The target is Gem-associated protein 6 from Mollusca.

Target sequence: MTDEESEDLHVIFKKDPEEWMQYVYKQVSITTDDERDHIGWVYTVDPVSETFVLVRFSGEKYKLELVFGHAVRTVTILNDSTETNKERLDRLFRYDTFNNLSQEELKKKQKLLKLWLCKNRIPVTVSGSNGELLTVSDALIIKPPYGPEDCCGTNEIILGRIQGLIKNMPPDHDQW

Starting antibody Fv, with VH and VL each numbered sequentially: VH: EVTLKESGPALVKPTQTLTLTCTFSGFSLSTDYGGDGWIRQPPGKALEWLANISDRDRKKYNPSLKNRLTISKDTSKNQVVLTMTNMDPVDTATYYCARREDPFKFVWGQGTMVTVSS VL: DIQMTQSPSSLSASVGDRVTITCLASEDVEYQLAWYQQKPGKAPKLLIYAAENLESGVPSRFSGSGSGTDYTLTISSLQPEDFATYYCQQHEHRKLTFGGGTKVEIK

The predicted pose of the binder on its target:
Amino acid sequence: MTDEESEDLHVIFKKDPEEWMQYVYKQVSITTDDERDHIGWVYTVDPVSETFVLVRFSGEKYKLELVFGHAVRTVTILNDSTETNKERLDRLFRYDTFNNLSQEELKKKQKLLKLWLCKNRIPVTVSGSNGELLTVSDALIIKPPYGPEDCCGTNEIILGRIQGLIKNMPPDHDQW
Amino acid sequence: EVTLKESGPALVKPTQTLTLTCTFSGFSLSTDYGGDGWIRQPPGKALEWLANISDRDRKKYNPSLKNRLTISKDTSKNQVVLTMTNMDPVDTATYYCARREDPFKFVWGQGTMVTVSS
Amino acid sequence: DIQMTQSPSSLSASVGDRVTITCLASEDVEYQLAWYQQKPGKAPKLLIYAAENLESGVPSRFSGSGSGTDYTLTISSLQPEDFATYYCQQHEHRKLTFGGGTKVEIK
Repeated sequence: MTDEESEDLHVIFKKDPEEWMQYVYKQVSITTDDERDHIGWVYTVDPVSETFVLVRFSGEKYKLELVFGHAVRTVTILNDSTETNKERLDRLFRYDTFNNLSQEELKKKQKLLKLWLCKNRIPVTVSGSNGELLTVSDALIIKPPYGPEDCCGTNEIILGRIQGLIKNMPPDHDQW
Repeated sequence: EVTLKESGPALVKPTQTLTLTCTFSGFSLSTDYGGDGWIRQPPGKALEWLANISDRDRKKYNPSLKNRLTISKDTSKNQVVLTMTNMDPVDTATYYCARREDPFKFVWGQGTMVTVSS
Repeated sequence: DIQMTQSPSSLSASVGDRVTITCLASEDVEYQLAWYQQKPGKAPKLLIYAAENLESGVPSRFSGSGSGTDYTLTISSLQPEDFATYYCQQHEHRKLTFGGGTKVEIK
């Protein structure tokens, strides 16, 4: 079954990407079904996993928050400026921000991790504006440089399992 | 535009139960951001949150007052009701109702002064 | 439960002075922080929402900043009409907690 056939079974996602892309680079507040509010700058909206990736900045540091589309009640724009943090957001996960790793090394590391997770029957989707993020089910995202500490998610059981798989990934498993 | 009006007794005796009603007029707020609350302010003192009720009937109470407060709503009358038991002179305050319109904005009533004394 | 510590409790300043008010939360409130101005006999008026966003109609001399547990309201050049009490307020998980207030008096 293709993703388009899955869209016919799932009425929550529209085929008009402009409705989702309007939020990118803006500050939003997302209210979820549990009546919580999630405030941040939208890094991306992944139409495949229906996930908002929000960023909260604190000086030079940042925190990621994922809001999965099936949980979204509303999205309210707090700051409509696309210029306020555009450069910071564009640089957030670009491979050239990781001083000791080349783009080719990070891309290879991503491929190896994706293959390893597939061998362990864990579904993985590539996401992000340049394909830098790995989305694991509707549960977590793995960001560059793809170590155990680079996993972001709210499900403690899934987080622990994926962190364990990353820690125990054989360096030459792609040759198996 | 939504406006709010608090109503209830101006004077309550110690140990009695206070019942305050907040009546909303104007256009109803979105169910996604709807939520109604009560805040009080004793004369010359800081604002103190009392209770909230959401459009999905989720109720939240200030923990220091939890056993004394009950919040409810009647959507057919556009009203939110706060009940506070065992009133004491220290509960003398201006009581405000507030309605959440957006994730960040509340519309406040003008407040009603409640005095607790013999 | 989140506790909000606001400082100072009062201050005196002259017209034109820069005024800074600090609000500390007992835990991360994730930008869900507002600043209110209250004049005697009136309900509080919203100034800043989501830590740093200026409410419509509020003069640009007001600004908010901060993240995590530490938040600041700044008045860049105090005006006579700014004499009031200021409150921070958080609303994480729809629980509202106010700071103790800061009374700003004009010298």

All structures and outcomes here are computed from models of the binding interface, not measured.

## Candidate 1: VH 33 and VL 30

With glycine in place of VH Tyr33 and isoleucine in place of VL Glu30, the design ranks far worse than its parent, the starting antibody. In the parent, the CDR-H1 tyrosine rests against target Thr31 and Thr74 and hydrogen-bonds to Thr76, while the CDR-L1 glutamate lies against target Arg56. The candidate cannot be placed reliably on the target, and this pairing cannot show which substitution is responsible.

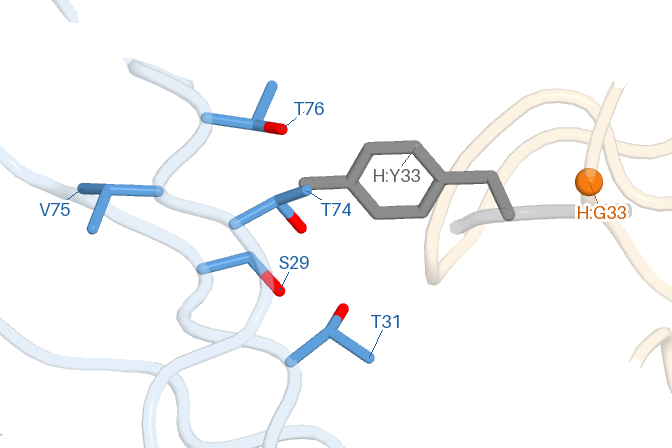
Glycine in place of VH Tyr33, overlaid on the parent's pose near target Thr31, Thr74 and Thr76, with the old side chain gray, the new residue orange and the target blue. These views use one predicted model apiece and draw its polar contacts as dashes; a bond that most other predictions lack is treated as absent in the text.

## Candidate 2: VH 58

Tyrosine in place of VH Arg58, in CDR-H2, is strongly disfavored by the calculation. The arginine forms a salt bridge with target Glu35 and a hydrogen bond to the backbone of Asp34. No dependable pose emerges with tyrosine, plausibly because a neutral ring is a poor partner for this acidic patch.

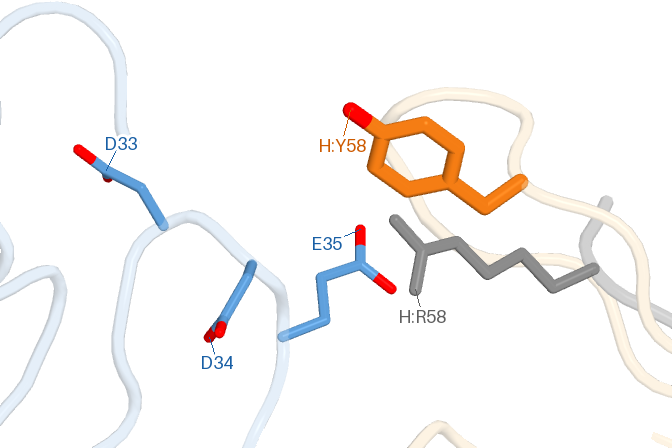
Tyrosine in place of VH Arg58, beside target Asp33, Asp34 and Glu35.

## Candidate 3: VL 30

Aspartate in place of VL Glu30 ranks far worse. The glutamate touches target Arg56 and sits near the like-charged Glu65. Aspartate keeps the charge but is one carbon shorter, so reach or shape may matter here, although the new pose is too uncertain to confirm this.

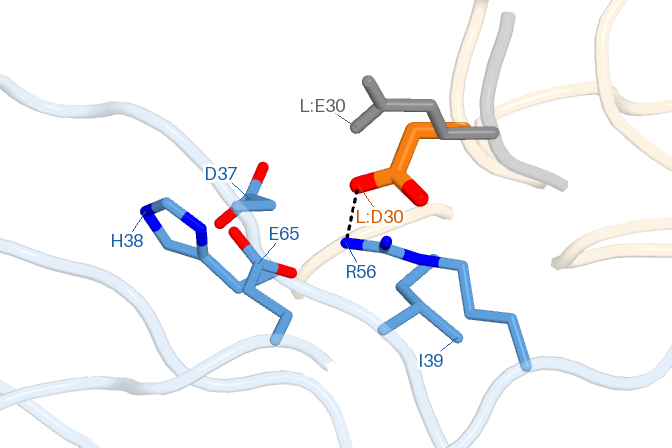
Aspartate in place of VL Glu30, with target Ile39, Arg56 and Glu65.

## Candidate 4: VH 32 and VL 32

Glutamine in place of VH Asp32, together with isoleucine in place of VL Gln32, is heavily disfavored. In the parent, the aspartate pairs with target Arg73 and the glutamine hydrogen-bonds to the backbone of target Asp37. Glutamine cannot form that salt bridge, nor can isoleucine's side chain form that hydrogen bond. Either loss could matter, and the model offers no trustworthy new pose.

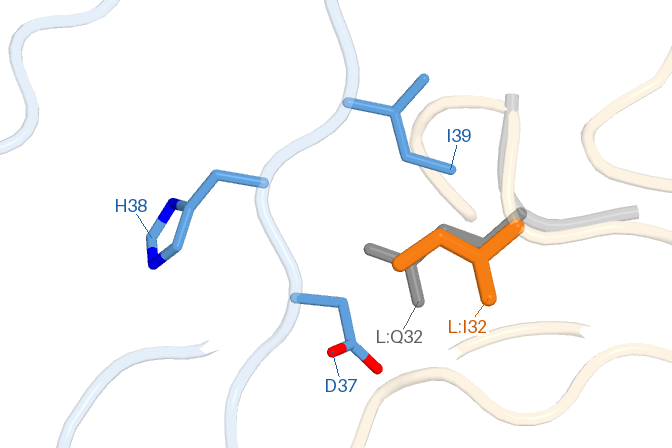
Isoleucine in place of VL Gln32, near target Asp37, His38 and Ile39.

## Candidate 5: VH 33

Glycine in place of VH Tyr33, now alone, ranks about level with the parent and is not kept. The position loses its hold on the target threonines, while VL Arg94 gains a salt bridge to target Asp37, which may compensate. Candidate 1's decline therefore probably involves VL Ile30, alone or in combination with the glycine.

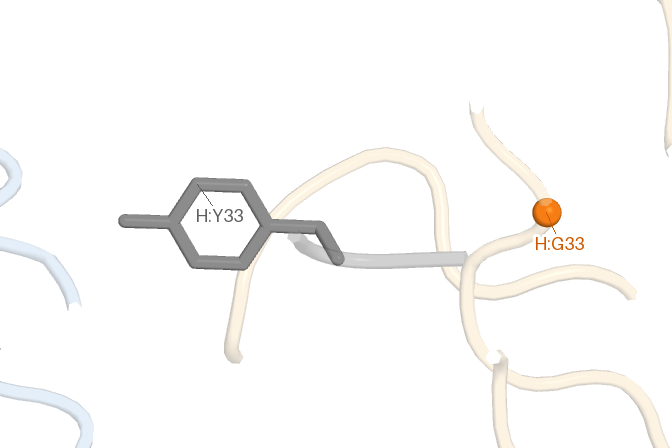
Glycine in place of VH Tyr33, with the parent overlaid on the new pose and no target residue close enough to draw.

## Candidate 6: VL 31

Leucine in place of VL Tyr31, in CDR-L1, ranks better and becomes the parent. Leucine gives up the tyrosine's hydrogen bond to the backbone of target Phe57 but still nestles against Ile39 and Arg56, suggesting that nonpolar contact suffices here. The salt bridge from VL Arg94 to target Asp37 also appears, though it accompanies no improvement in candidate 5.

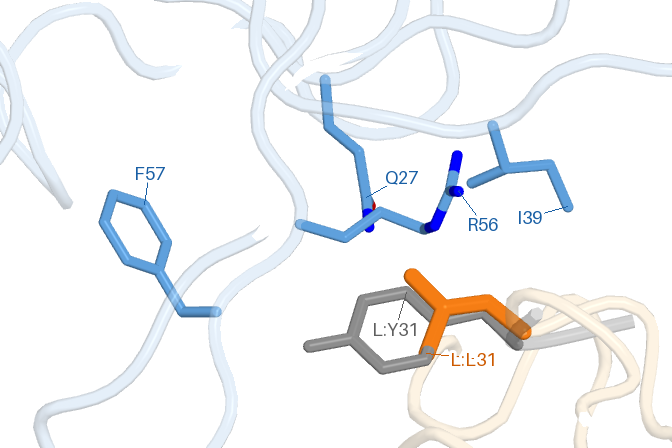
Leucine in place of VL Tyr31, among target Ile39, Arg56 and Phe57.

## Candidate 7: VH 58

On the new parent, tyrosine in place of VH Arg58 ranks worse. The ring still meets target Glu35, but the hydrogen bond to the Asp34 backbone is gone. VH Asp55 also loses a salt bridge to target Arg73, and VL Arg94 loses its polar links to target Glu35 and Asp37. The arginine may thus help steady its surroundings.

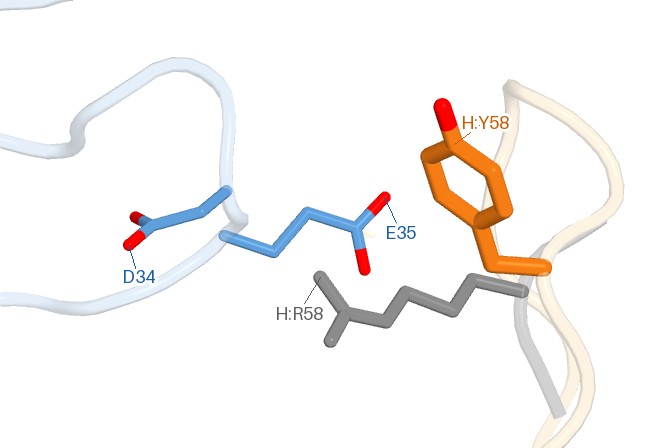
Tyrosine in place of VH Arg58, next to target Asp34 and Glu35.

## Candidate 8: VH 30 and VH 102

Asparagine in place of VH Ser30 (CDR-H1) and glycine in place of VH Asp102 (CDR-H3) are together strongly favored by the calculation, and both join VL Leu31 in the parent. Neither position contacts the target consistently, before or after. The gains lie elsewhere: VH Pro103 reaches target Leu78, VL Tyr49 hydrogen-bonds to that leucine's backbone, and VL Asn53 bonds to target Asn79. A flexible glycine might let the adjacent proline settle closer, but the two substitutions are not tested separately.

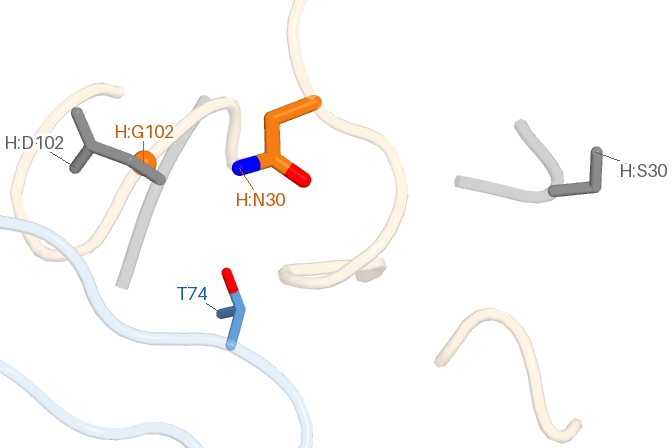
Asparagine in place of VH Ser30 and glycine in place of VH Asp102, with target Thr74 and the parent overlaid on the new pose.

## Candidate 9: VH 33

Valine in place of VH Tyr33 is disfavored. It retains contact with target Thr74 but lacks a hydroxyl for the hydrogen bond to Thr76, and the newly gained links to target Leu78 and Asn79 disappear. Since the starting design tolerates glycine here, the tyrosine's value seems to depend on the parent.

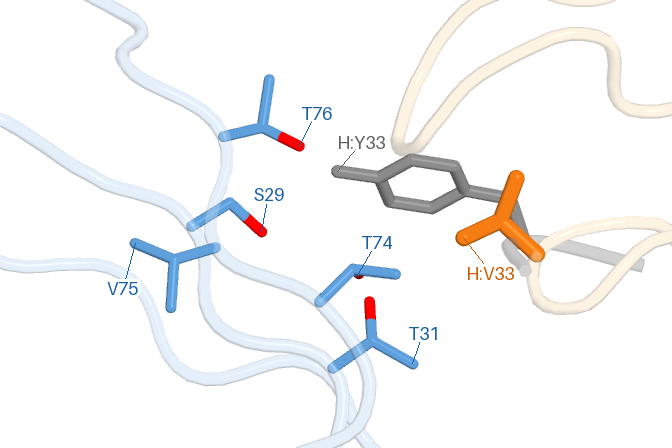
Valine in place of VH Tyr33, facing target Thr31, Thr74 and Thr76.

## Candidate 10: VH 33 and VH 58

Combining valine in place of VH Tyr33 with tyrosine in place of VH Arg58 gives a design that ranks far worse. The valine only grazes target Arg73 and Thr74, and the hydrogen bonds to target Thr76, Asp34 and Asn79 are lost. Each substitution is disfavored alone, and their costs appear to accumulate despite a new bond from VL His91 to target Asp37.

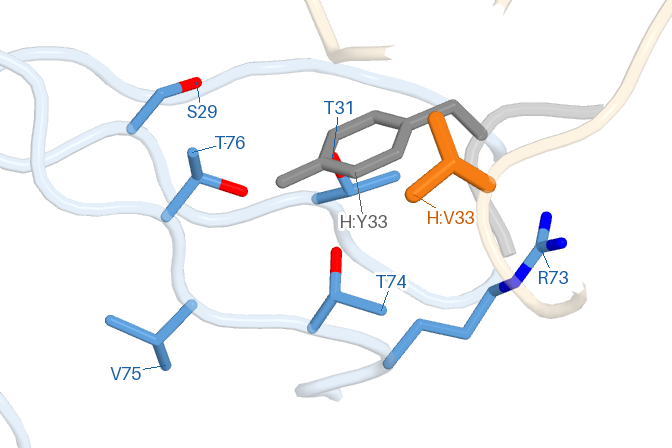
Valine in place of VH Tyr33, with target Arg73, Thr74 and Thr76.

## Candidate 11: VH 35 and VH 58

This candidate carries arginine in place of VH Gly35, in CDR-H1, and tyrosine in place of VH Arg58, and it ranks worse. Where glycine makes no lasting contact, the new arginine hydrogen-bonds to the backbone of target Glu35. However, VH 58 again loses its bond to target Asp34, and VH Tyr33 slips off target Thr74. An arginine at this other position apparently does not make up the difference.

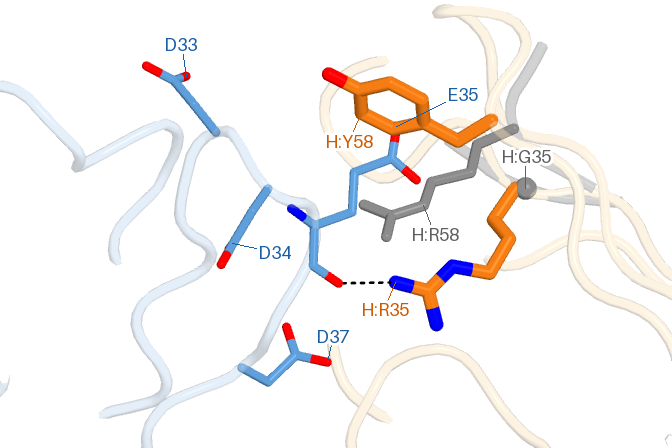
Arginine in place of VH Gly35 and tyrosine in place of VH Arg58, near target Asp34, Glu35 and Asp37.

## Candidate 12: VH 33 and VL 32

Valine in place of VH Tyr33, paired with asparagine in place of VL Gln32, is disfavored by the calculation. The valine has no stable contact, and VH Pro103 parts from target Ser29 and Leu78. The shorter asparagine preserves the bond to the backbone of target Asp37 but not glutamine's snug fit against Asp37 and Ile39. New links from VL Glu52 to target Gln27 and from VL Glu92 to target Arg36 do not restore the ranking.

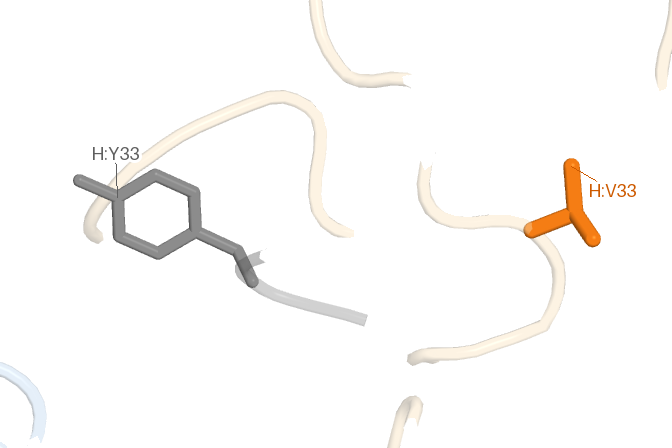
Valine in place of VH Tyr33, with the parent overlaid on the new pose and no target residue within drawing range.

## Candidate 13: VH 33 and VL 32

With isoleucine in place of VH Tyr33 and asparagine in place of VL Gln32, the design ranks worse. Isoleucine leans on target Thr74 without bonding to Thr76, and asparagine keeps only its backbone bond. Links to target Leu78 and Asn79 fall away as in candidate 9, suggesting that branched nonpolar side chains cannot stand in for this tyrosine. The asparagine's own effect remains unresolved.

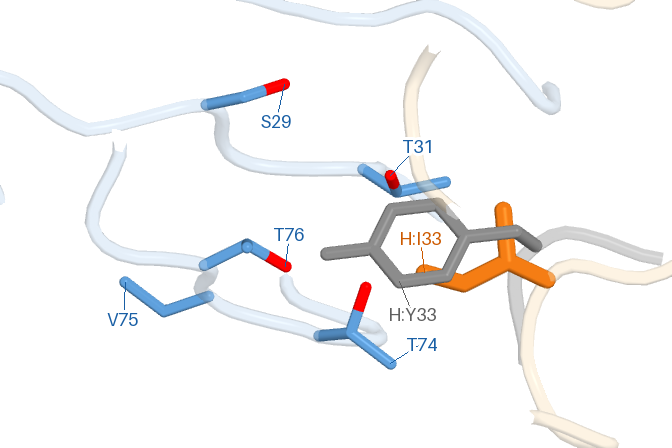
Isoleucine in place of VH Tyr33, beside target Thr31, Thr74 and Thr76.

## Candidate 14: VH 32 and VH 103

Serine in place of VH Asp32 and leucine in place of VH Pro103 together rank far worse. The parent's aspartate makes a backbone hydrogen bond with target Arg73 and sits against Thr74, which serine merely brushes. Leucine keeps proline's contacts with target Ser29 and Thr76 but misses Leu78. VL Tyr49 also leaves target Leu78, and VH Tyr33 loses its bond to target Thr76. Proline's rigidity may help shape CDR-H3, though either substitution could be responsible.

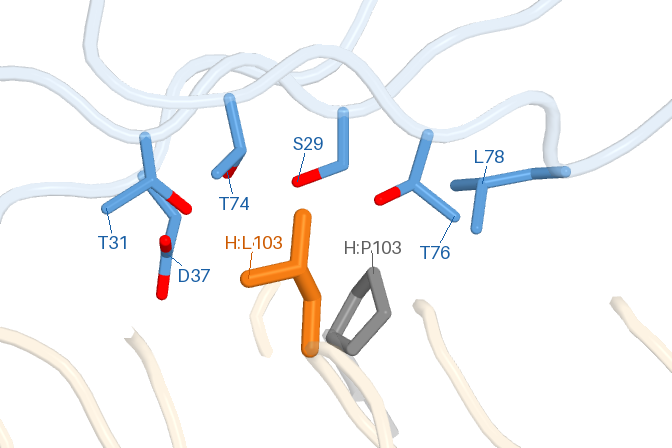
Leucine in place of VH Pro103, with target Ser29, Thr76 and Leu78.

## Candidate 15: VH 56 and VL 53

Aspartate in place of VH Arg56 (CDR-H2), with tyrosine in place of VL Asn53 (CDR-L2), is strongly disfavored. The arginine makes a salt bridge and a backbone hydrogen bond with target Asp33, and the asparagine bonds to target Gln27 and Asn79. The reversed charge could repel the acidic patch, or the ring could crowd a polar site, but there is no reliable pose to decide between them.

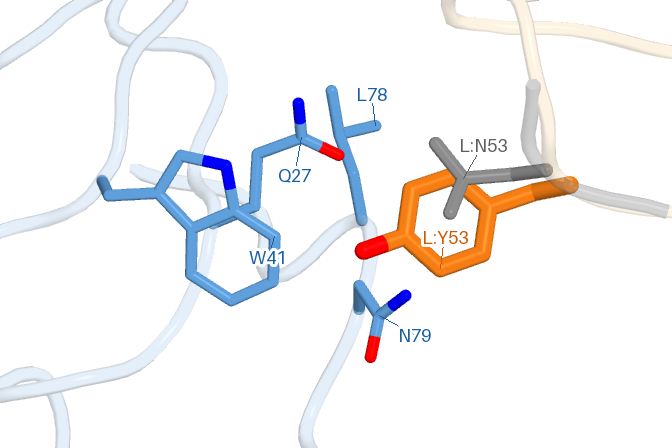
Tyrosine in place of VL Asn53, overlaid on the parent's pose near target Gln27, Trp41, Leu78 and Asn79.

## The resulting design

Candidate 8 is the best overall, carrying VL Leu31, VH Asn30 and VH Gly102. It ranks far better than the start, and its interface is predicted with moderate confidence.

Final sequence: VH: EVTLKESGPALVKPTQTLTLTCTFSGFSLNTDYGGDGWIRQPPGKALEWLANISDRDRKKYNPSLKNRLTISKDTSKNQVVLTMTNMDPVDTATYYCARREGPFKFVWGQGTMVTVSS VL: DIQMTQSPSSLSASVGDRVTITCLASEDVELQLAWYQQKPGKAPKLLIYAAENLESGVPSRFSGSGSGTDYTLTISSLQPEDFATYYCQQHEHRKLTFGGGTKVEIK

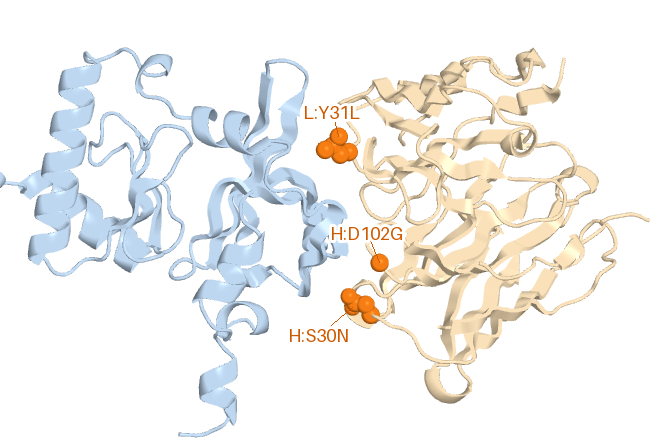
The final complex, with the target pale blue, the binder pale orange and the side chains that differ from the start as orange spheres.

## What the predictions favor

The predictions favor arginines facing the target's acidic patch: VH Arg56 at Asp33, VH Arg58 at Asp34 and Glu35, and VH Arg100 and VL Arg94 at Asp37. Of these, only VH Arg58 is tested alone. Along target Thr74 to Asn79, the best model uses the rings of VH Tyr33, Pro103 and Phe104, with hydrogen bonds from VL Tyr49 and Asn53. Asparagine at VH 30 and glycine at VH 102 are favored as a pair, apparently acting indirectly. Around target Ile39 and Arg56, the preferred set is a long glutamate at VL 30, a nonpolar leucine at VL 31 and a hydrogen-bonding glutamine at VL 32.

The clearest substitutions to avoid are tyrosine at VH 58, aspartate at VL 30 and, in the final design, valine at VH 33. Replacing VH Asp32, Arg56 or Pro103, or VL Gln32 or Asn53, also calls for caution, although that evidence comes only from paired substitutions.